# Reading an antibody interface, one swap at a time

The target is a DUF5659 domain-containing protein from *Streptococcus*, and the binder is an antibody Fv.

Target sequence: MTKEELLAFLESNRSKLKYYTVYLNQKALEQFAIGYFLDSKSNKFLVYEVTERQSLIEIAFFKNEEEAIEEVYDIVKYRCRI

Starting antibody, heavy and light chains: VH: EVQLVESGGGLVKPGGSLKLSCTASGFTFSSYWMSWVRQTPEKRLEWVAFINQDGDTKYYPDTVKGRFTISRDNAENTLYLQMSSLKSEDTAIYYCARLGFSSMDYWGLGTTLTVSS VL: DIQMTQSPSSLSASLGGRVTITCKASQDVRRFLAWYQHKPGKGPRLLIHYAKVLQPGIPSRFSGSGSGRDYSFSISNLEPEDVATYYCLQYYDGDSFGAGTKLELK

Predicted structure:
């Protein structure tokens, strides 16, 4: 899945995201964020979520950005029941 | 601190009805999907219902569809389960649970429903 | 429907020891797998989500691993408070619990 395909999916389902915000290749500490970014320590793409209390939870690390994109897609699909 | 408190359980005859309540505190209730999960006498856990943040989407397994209705009142921080046409198989401890990103992350202590003649 | 086969159904282990519980899914659940602790008179407690991510406040002697269809949960350095029933849950497609594992100390 490409970055553009994920963006199209998110736009098509915007009303179902409710309070979730999705960040692509960006670290955000906003409550209810889901996203991925290139982690400089591991040199891998980290998929993360942020709790209501703004704690960052590390979900998974991937070598390739495409893998991280697919993981974010799966998380959003499950959490929003799409 | 997150708290979920169930109430309204009891003893009901087959074919009867009962409404469960769950009062939430310590978090922004309207921001979360909520769920009911039950534990049978055999100690099996079974999902019973899901409801989204503003209550416009609800899911049920086939075993309860048409007999149970999940609802919420965000102004009162309260989740409900209206149960009708109760069967002996519905005998269980019913838990209210918050559905976060990470699965059902906080649960109440449960309220017991017994369906017996 | 995704079926979860949890084993063993019960186990007995010594204080300070280590136990391992497994769950096998009927299909790939992509690590959308959680582990719960349940004690009588209390609600289930989430220990681990996404197969291996520890919930805040859960001791590191609890651990999870696995991928695809095969998942494992371990408790090291067993303590008396670990006496409970443990459940896996897949949340990839619908929600399906394992049958549970009752842990007792010798």
């Amino acid at each position: 899945m490409t970055k553009e395909e994920l963006l199209a999916f998110l736009e098509s389902n915007r009303s179902k995201l409710k309070y979730y915000t999705v960040y692509l290749n960006q670290k955000a500490l906003e409550q209810f964020a889901i996203g991925y970014f290139l982690d400089s320590k591991s040199n891998k793409f980290l998929v993360y979520e942020v709790t209501e209390r703004q704690s960052l939870i590390e979900i998974a690390f991937f070598k390739n950005e495409e893998e991280a994109i697919e993981e974010v897609y799966d998380i959003v699909k499950y959490r929003c029941r799409i | 601190e997150v708290q979920l408190v169930e109430s309204g359980g009891g003893l009901v005859k087959p074919g009867g009805s009962l409404k469960l309540s769950c009062t939430a505190s310590g978090f922004t209730f309207s921001s979360y999907w909520m769920s009911w999960v039950r534990q049978t006498p055999e100690k099996r856990l079974e999902w019973v219902a899901f409801i989204n943040q503003d209550g416009d989407t609800k899911y049920y397994p086939d075993t309860v569809k048409g007999r149970f209705t999940i609802s919420r009142d965000n102004a009162e921080n309260t989740l409900y389960l209206q149960m009708s046409s109760l069967k002996s198989e519905d005998t269980a401890i019913y838990y209210c649970a918050r559905l976060g990103f990470s699965s059902m992350d906080y649960w109440g202590l449960g309220t017991t429903l017994t369906v017996s003649s | 429907d995704i079926q979860m086969t949890q084993s063993p159904s019960s186990l007995s282990a010594s204080l300070g020891g280590r136990v391992t519980i497994t769950c096998k899914a009927s299909q790939d659940v992509r690590r959308f797998l959680a582990w719960y602790q349940h004690k009588p008179g209390k609600g289930p407690r989430l220990l681990i989500h996404y197969a291996k991510v520890l919930q805040p406040g859960i001791p590191s002697r609890f651990s999870g691993s696995g991928s695809g269809r095969d998942y494992s949960f371990s408790i090291s350095n067993l303590e008396p408070e670990d006496v409970a029933t443990y459940y896996c849950l897949q949340y990839y497609d619908g929600d399906s619990f394992g049958a549970g594992t009752k842990l007792e100390l010798k």

Nothing here was measured in a laboratory: the structures are computed models, and each swap is judged by how confidently a model predicts the interface. Residues are numbered sequentially along each chain.

## Heavy-chain CDR-H3 and CDR-H2

The first mutant puts proline in place of heavy-chain Phe101, in CDR-H3. The phenylalanine packs against the target's Tyr20, Phe32, Glu49 and Arg79, and its backbone hydrogen-bonds to Arg79. The swap is strongly disfavored by the calculation, so the starting antibody remains the running best. The model finds no dependable placement for the mutant, leaving no new contacts to read. A likely reason is the loss of a large aromatic side chain from the middle of that cluster.

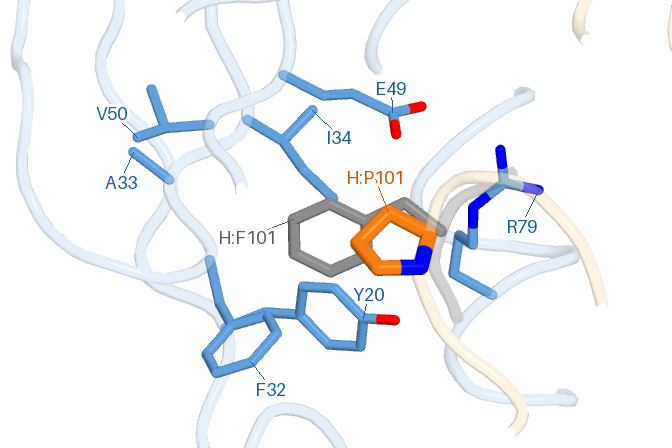
Proline in place of heavy-chain Phe101, with the old side chain in gray, the new one in orange, and target residues including Tyr20, Phe32, Glu49 and Arg79 in blue. In every panel, a dashed line is a polar contact in that particular model; the description keeps to bonds found in a majority of the models.

Next, proline replaces heavy-chain Gln53 in CDR-H2, where the glutamine lies against the target's Lys18 and Tyr19. The calculation strongly disfavors this mutant too, and it is set aside. Again the predicted complex is too uncertain to show what proline touches. Proline is shorter and lacks glutamine's polar amide, which probably suits a lysine and a tyrosine less well.

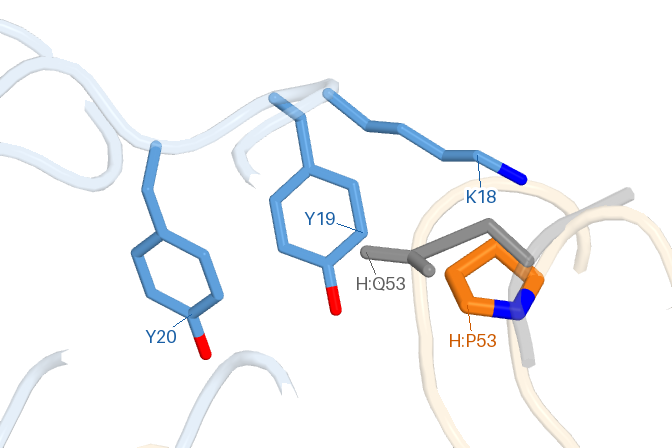
Proline in place of heavy-chain Gln53, shown with the target's Lys18, Tyr19 and Tyr20.

## Light-chain framework and CDR-L3

Attention moves to light-chain His49, a framework residue at the fringe of the interface, only just within reach of the target's Ile57 and Ile59. This mutant carries arginine in place of His49. The swap is strongly disfavored by the calculation and goes no further. No trustworthy binding arrangement emerges. One plausible inference is that a full charge is poorly matched to two greasy isoleucines.

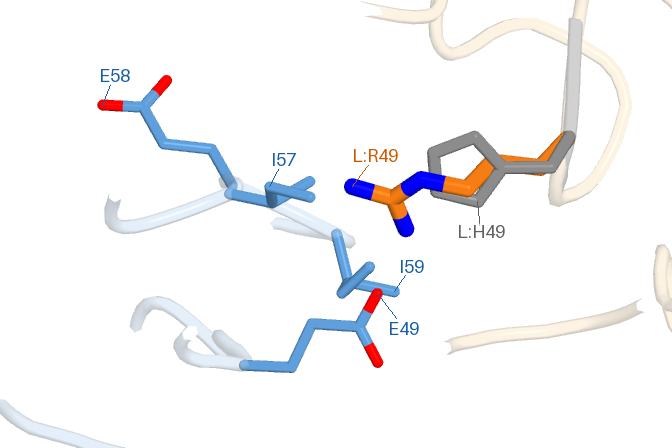
Arginine in place of light-chain His49, laid onto the earlier design's pose beside the target's Glu49, Ile57, Glu58 and Ile59.

The same position can be asked the opposite question: glutamate in place of His49, a negative charge where the last mutant had a positive one. This is also strongly disfavored by the calculation, and the histidine stays. The model cannot place this complex reliably either. Since both signs of charge fare badly, the sign alone is unlikely to be the problem; charge beside Ile57 and Ile59 remains the simpler suspicion.

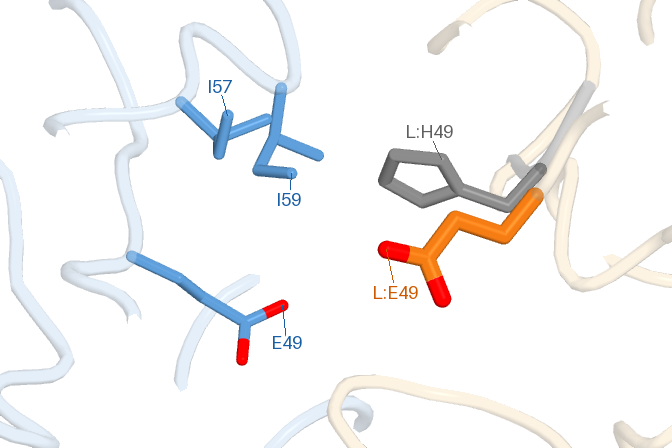
Glutamate in place of light-chain His49, near the target's Glu49, Ile57 and Ile59.

The next mutant makes two swaps together: phenylalanine in place of heavy-chain Tyr59 and arginine in place of light-chain Tyr91. Tyr59, in CDR-H2, packs on the target's Arg81 and its side chain hydrogen-bonds to that residue's backbone. Tyr91, in CDR-L3, packs on the target's Tyr78. The pair is strongly disfavored by the calculation, and neither swap is kept. With no clear pose, new contacts cannot be assigned. The first swap removes a hydroxyl and the second trades an aromatic ring for a charge, but nothing here separates their effects.

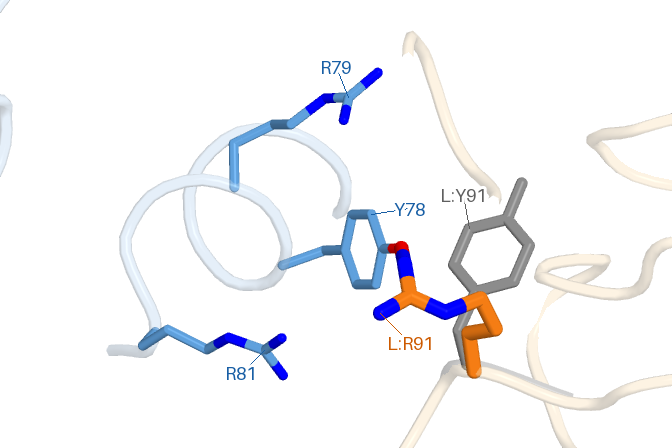
Arginine in place of light-chain Tyr91, one of the mutant's two swaps, with the target's Tyr78, Arg79 and Arg81.

## Heavy-chain CDR-H3 and CDR-H1

Back at heavy-chain Phe101, glycine now takes the place of the phenylalanine that packs on the target's Tyr20, Phe32, Glu49 and Arg79. The calculation strongly disfavors it, and the running best is unchanged. The predicted complex does not settle. Glycine has no side chain to fill the space, so the inference drawn from proline fits here as well: the aromatic bulk seems to matter.

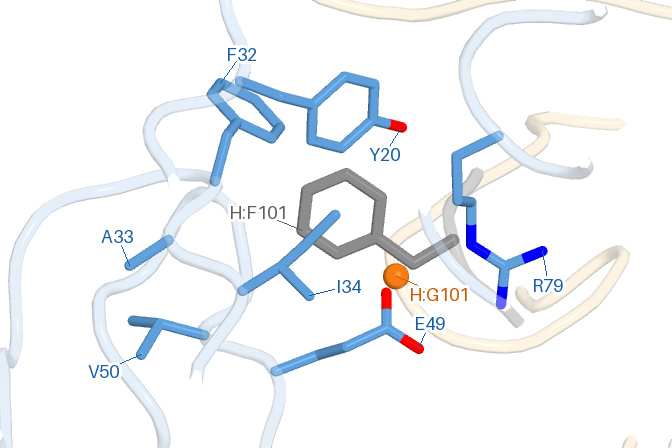
Glycine in place of heavy-chain Phe101, with target residues including Tyr20, Phe32, Glu49 and Arg79.

One residue earlier in CDR-H3, arginine replaces heavy-chain Gly100, which comes only marginally close to the target's Arg79. This swap is strongly disfavored by the calculation and is dropped. The model offers no reliable view of where the arginine would go. A long, positively charged side chain introduced near another arginine is a reasonable suspect.

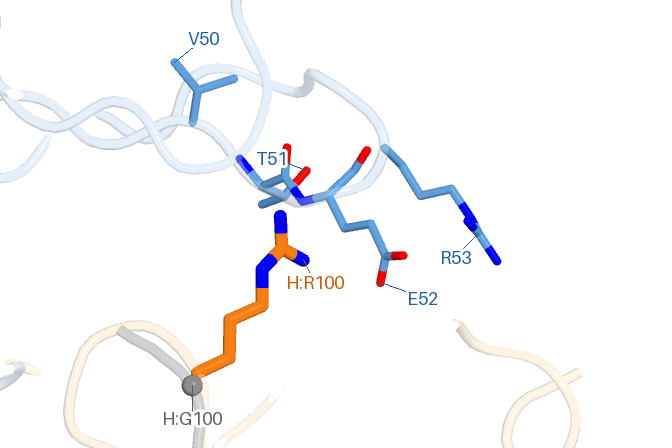
Arginine in place of heavy-chain Gly100, laid onto the earlier design's pose with the target's Val50, Thr51, Glu52 and Arg53.

In CDR-H1, lysine takes the place of heavy-chain Ser31, a small residue packed against the target's Tyr19 and Phe32. The swap is strongly favored by the calculation, and this mutant becomes the running best. Lys31 keeps both of those contacts and adds a hydrogen bond to the target's Gln31. The likely gain is reach: a longer side chain with a polar end can cover the aromatic pair and still meet the glutamine.

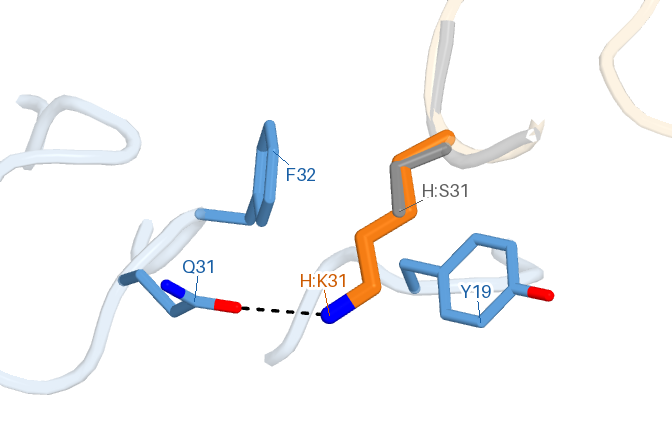
Lysine in place of heavy-chain Ser31, beside the target's Tyr19, Gln31 and Phe32.

With Lys31 in place, proline is tried once more for heavy-chain Phe101. In the new running best, this phenylalanine packs on the target's Tyr20, Phe32, Glu49, Val50, Thr51 and Arg79, and its backbone still hydrogen-bonds to Arg79. The calculation strongly disfavors the swap again, so Phe101 stays. This time the contacts can be read: Pro101 retains the backbone hydrogen bond but none of the packing. That points to the lost side-chain packing as the likelier cause.

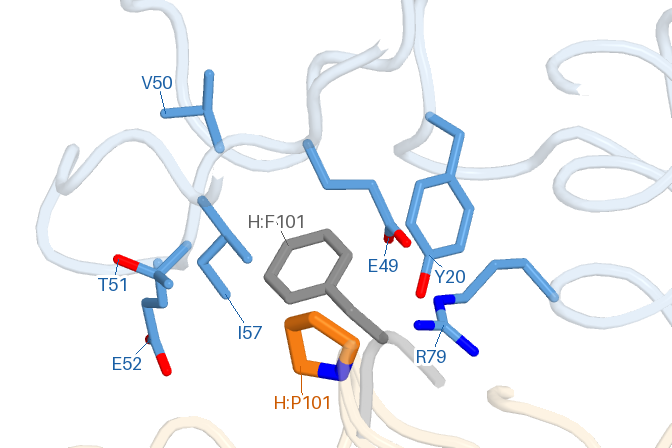
Proline in place of heavy-chain Phe101 in the Lys31 background, with target residues including Tyr20, Glu49, Thr51 and Arg79.

## Light-chain CDR-L1 and heavy-chain CDR-H2

Now tyrosine replaces light-chain Arg30 in CDR-L1. The arginine forms salt bridges with the target's Glu70 and Asp74. The mutant is strongly disfavored by the calculation and is not carried on. Tyr30 makes no lasting contact with the target. Tyrosine is neutral, so the probable cost is the loss of a positive charge facing two acids.

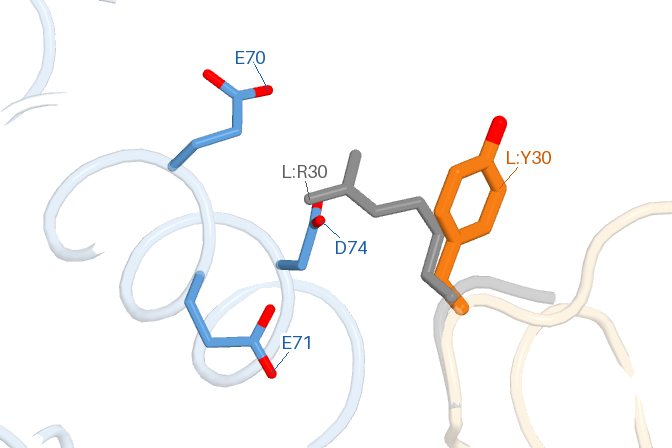
Tyrosine in place of light-chain Arg30, near the target's Glu70, Glu71 and Asp74.

Another double mutant follows: aspartate in place of heavy-chain Thr57 in CDR-H2, and glycine in place of heavy-chain Ser102 in CDR-H3. Thr57 has no lasting target contact, while Ser102 only brushes Glu49, Tyr78 and Arg79. The pair is favored by the calculation, and both swaps join the running best. Asp57 forms a salt bridge with the target's Lys16, and the backbone of Gly102 hydrogen-bonds to Arg79. Neighboring Phe101 gains packing on Ile57 but gives up its own backbone hydrogen bond to Arg79. The new charge pairing is an attractive explanation, yet the two swaps are never tested apart.

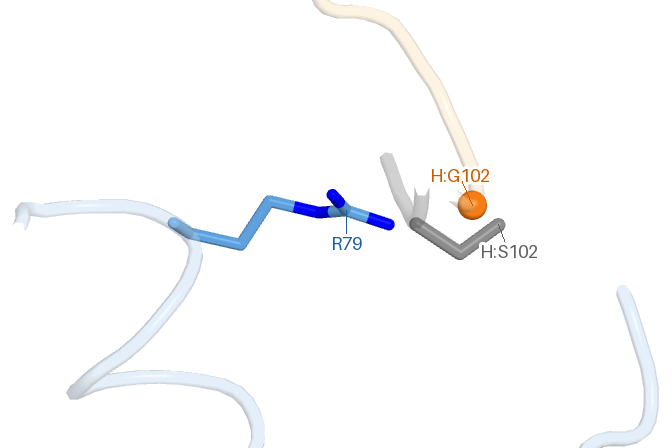
Glycine in place of heavy-chain Ser102, one of the mutant's two swaps, with the target's Arg79.

Still in CDR-H2, lysine replaces heavy-chain Asn52, which sits at the margin of contact with the target's Lys18. The swap is strongly disfavored by the calculation, and Asn52 is retained. No credible pose is available for comparison. The larger side chain may crowd the space around Lys18, here with a matching positive charge as well.

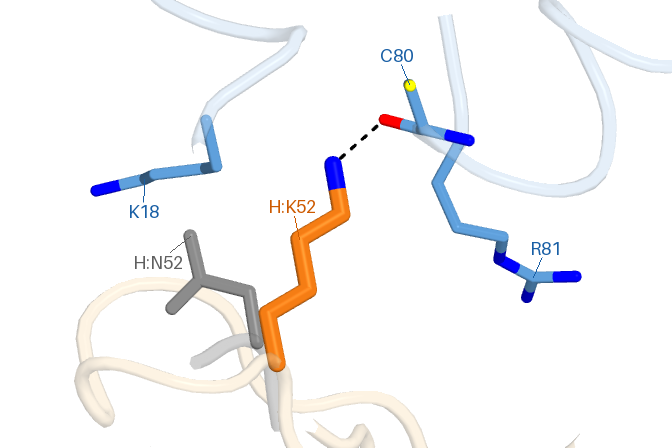
Lysine in place of heavy-chain Asn52, with the target's Lys18, Cys80 and Arg81.

On the light chain, lysine takes the place of Phe32 in CDR-L1, where the aromatic ring packs on the target's Asp74 and Ile75. This swap is favored by the calculation and becomes part of the running best. Lys32 still packs on Asp74, and now forms salt bridges with Glu71 and Asp74. A positive charge probably suits these acidic neighbors better than a greasy ring does.

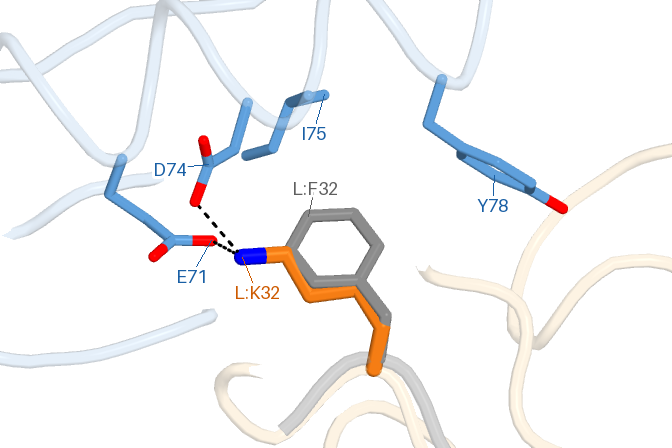
Lysine in place of light-chain Phe32, with the target's Glu71, Asp74, Ile75 and Tyr78.

## Across CDR-H1, CDR-H2 and CDR-L1

Glutamine now replaces heavy-chain Trp33 in CDR-H1. The tryptophan packs on the target's Cys80 and Arg81, and its side chain hydrogen-bonds to the backbone of Arg79. The calculation is indifferent to the swap, so the running best keeps its tryptophan. Gln33 preserves the hydrogen bond to Arg79's backbone, packs on Arg79 and adds a hydrogen bond to Tyr20. Elsewhere, light-chain Tyr50 loses its contacts with Ala60 and Glu71, while heavy-chain Tyr59 and Ser103 gain hydrogen bonds to Lys16 and Tyr78. These gains and losses may roughly offset each other.

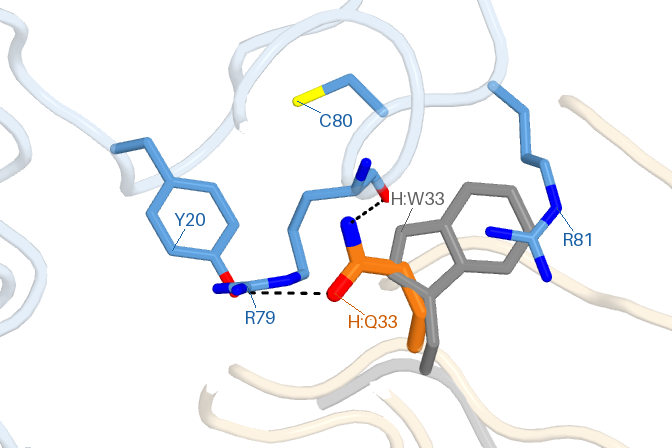
Glutamine in place of heavy-chain Trp33, with the target's Tyr20, Arg79, Cys80 and Arg81.

Tyrosine is a closer relative of the same Trp33, keeping an aromatic ring at a smaller size. Even so, this mutant is disfavored by the calculation, though less severely than many others, and it is not adopted. Tyr33 still packs on Cys80 and Arg81, but its side chain hydrogen-bonds to the backbone of Cys80 rather than Arg79. Light-chain Tyr50 again loses Ala60 and Glu71, this time picking up Glu49 and Ile75. The contacts do not clearly explain why tyrosine fares worse than glutamine.

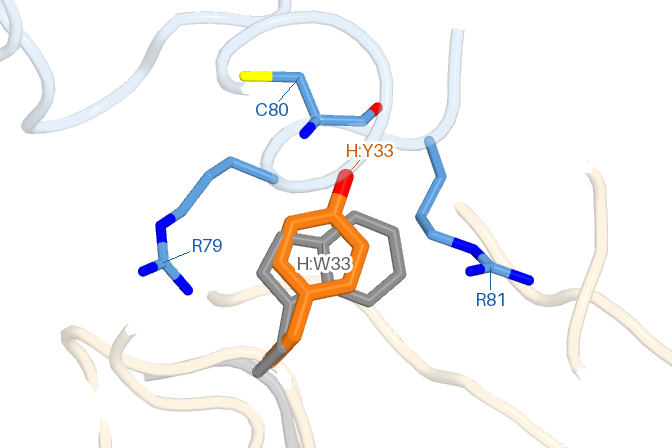
Tyrosine in place of heavy-chain Trp33, with the target's Arg79, Cys80 and Arg81.

Heavy-chain Asn52, at the edge of the target's Lys18, is revisited with histidine in its place. The swap is strongly disfavored by the calculation, and asparagine stays. His52 does pack on Lys18, but its neighbors pay: Gln53 no longer packs on Lys18, and the salt bridges from Asp56 to Lys18 and from Asp57 to Lys16 disappear. A bulkier side chain may be displacing better partners for the lysines.

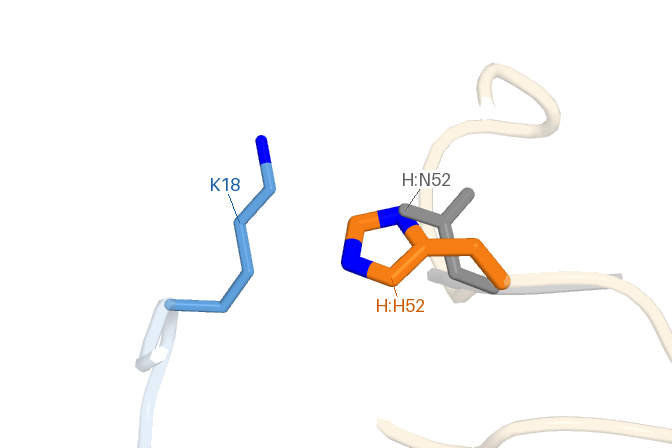
Histidine in place of heavy-chain Asn52, beside the target's Lys18.

At light-chain Arg30, which holds a salt bridge with the target's Asp74, asparagine is the next replacement. The calculation strongly disfavors it, leaving the arginine in place. Asn30 hydrogen-bonds to Asp74, yet nearby light-chain Lys32 no longer packs on that residue. As with tyrosine, the missing positive charge is the likely weakness; a neutral hydrogen bond does not appear to compensate.

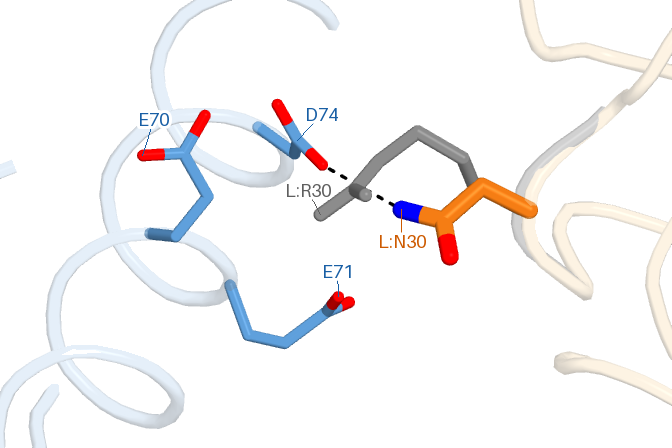
Asparagine in place of light-chain Arg30, near the target's Glu70, Glu71 and Asp74.

Finally, valine replaces heavy-chain Tyr32 in CDR-H1. The tyrosine packs on the target's Phe32 and Glu52 and hydrogen-bonds to Glu52. The swap is neither favored nor disfavored by the calculation, and it is not carried forward. Val32 keeps the packing on Phe32 but loses Glu52. New contacts elsewhere, from heavy-chain Ser103 to Arg81 and light-chain Arg30 to Asp74, may help balance that loss.

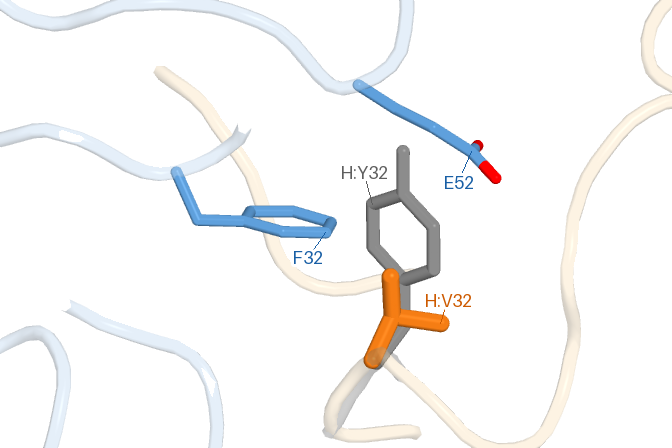
Valine in place of heavy-chain Tyr32, with the target's Phe32 and Glu52.

The overall best is therefore the mutant that combines heavy-chain Lys31, Asp57 and Gly102 with light-chain Lys32. Compared with the starting antibody, it is strongly favored by the calculation.

Final antibody, heavy and light chains: VH: EVQLVESGGGLVKPGGSLKLSCTASGFTFSKYWMSWVRQTPEKRLEWVAFINQDGDDKYYPDTVKGRFTISRDNAENTLYLQMSSLKSEDTAIYYCARLGFGSMDYWGLGTTLTVSS VL: DIQMTQSPSSLSASLGGRVTITCKASQDVRRKLAWYQHKPGKGPRLLIHYAKVLQPGIPSRFSGSGSGRDYSFSISNLEPEDVATYYCLQYYDGDSFGAGTKLELK

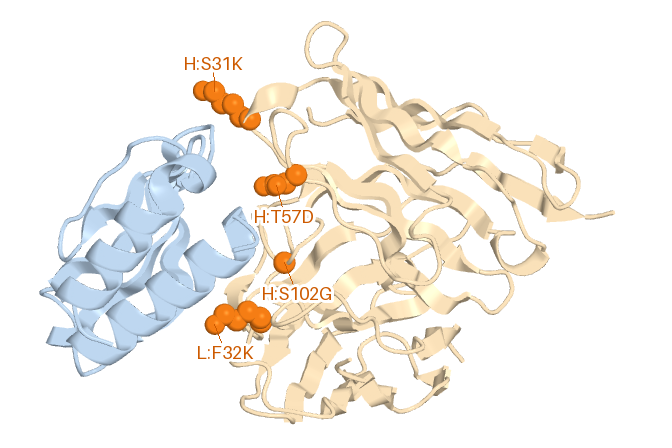
The whole final complex, with the target in pale blue, the antibody in pale orange, and the side chains that differ from the start as orange spheres.

## What this target wants from a binder

The predictions favor matching charge to each patch of the target. Around Glu71 and Asp74, they favor positive side chains from the light chain: keep Arg30, and use lysine at position 32. Around Lys16 and Lys18, heavy-chain acids are the natural partners. Asp57 is promising, though its benefit was never separated from that of Gly102, and Asp54 and Asp56 were not tested directly.

At the center, heavy-chain Phe101 should stay large and aromatic; proline and glycine both fare badly. Heavy-chain position 31 favors a long side chain with a polar end, able to span Tyr19, Phe32 and Gln31.

Some positions seem to reward restraint. Avoid enlarging heavy-chain Asn52 or placing arginine at Gly100, keep Gln53 rather than proline, and avoid a full charge at light-chain His49. Keep heavy-chain Tyr59 and light-chain Tyr91 too, though which of their swaps did the harm is unknown.

Heavy-chain positions 32 and 33 are more forgiving, but not freely so: valine is tolerated at 32 and glutamine at 33, while tyrosine at 33 is disfavored. Preserving one local contact is not enough; a swap must also leave its neighbors' contacts in place.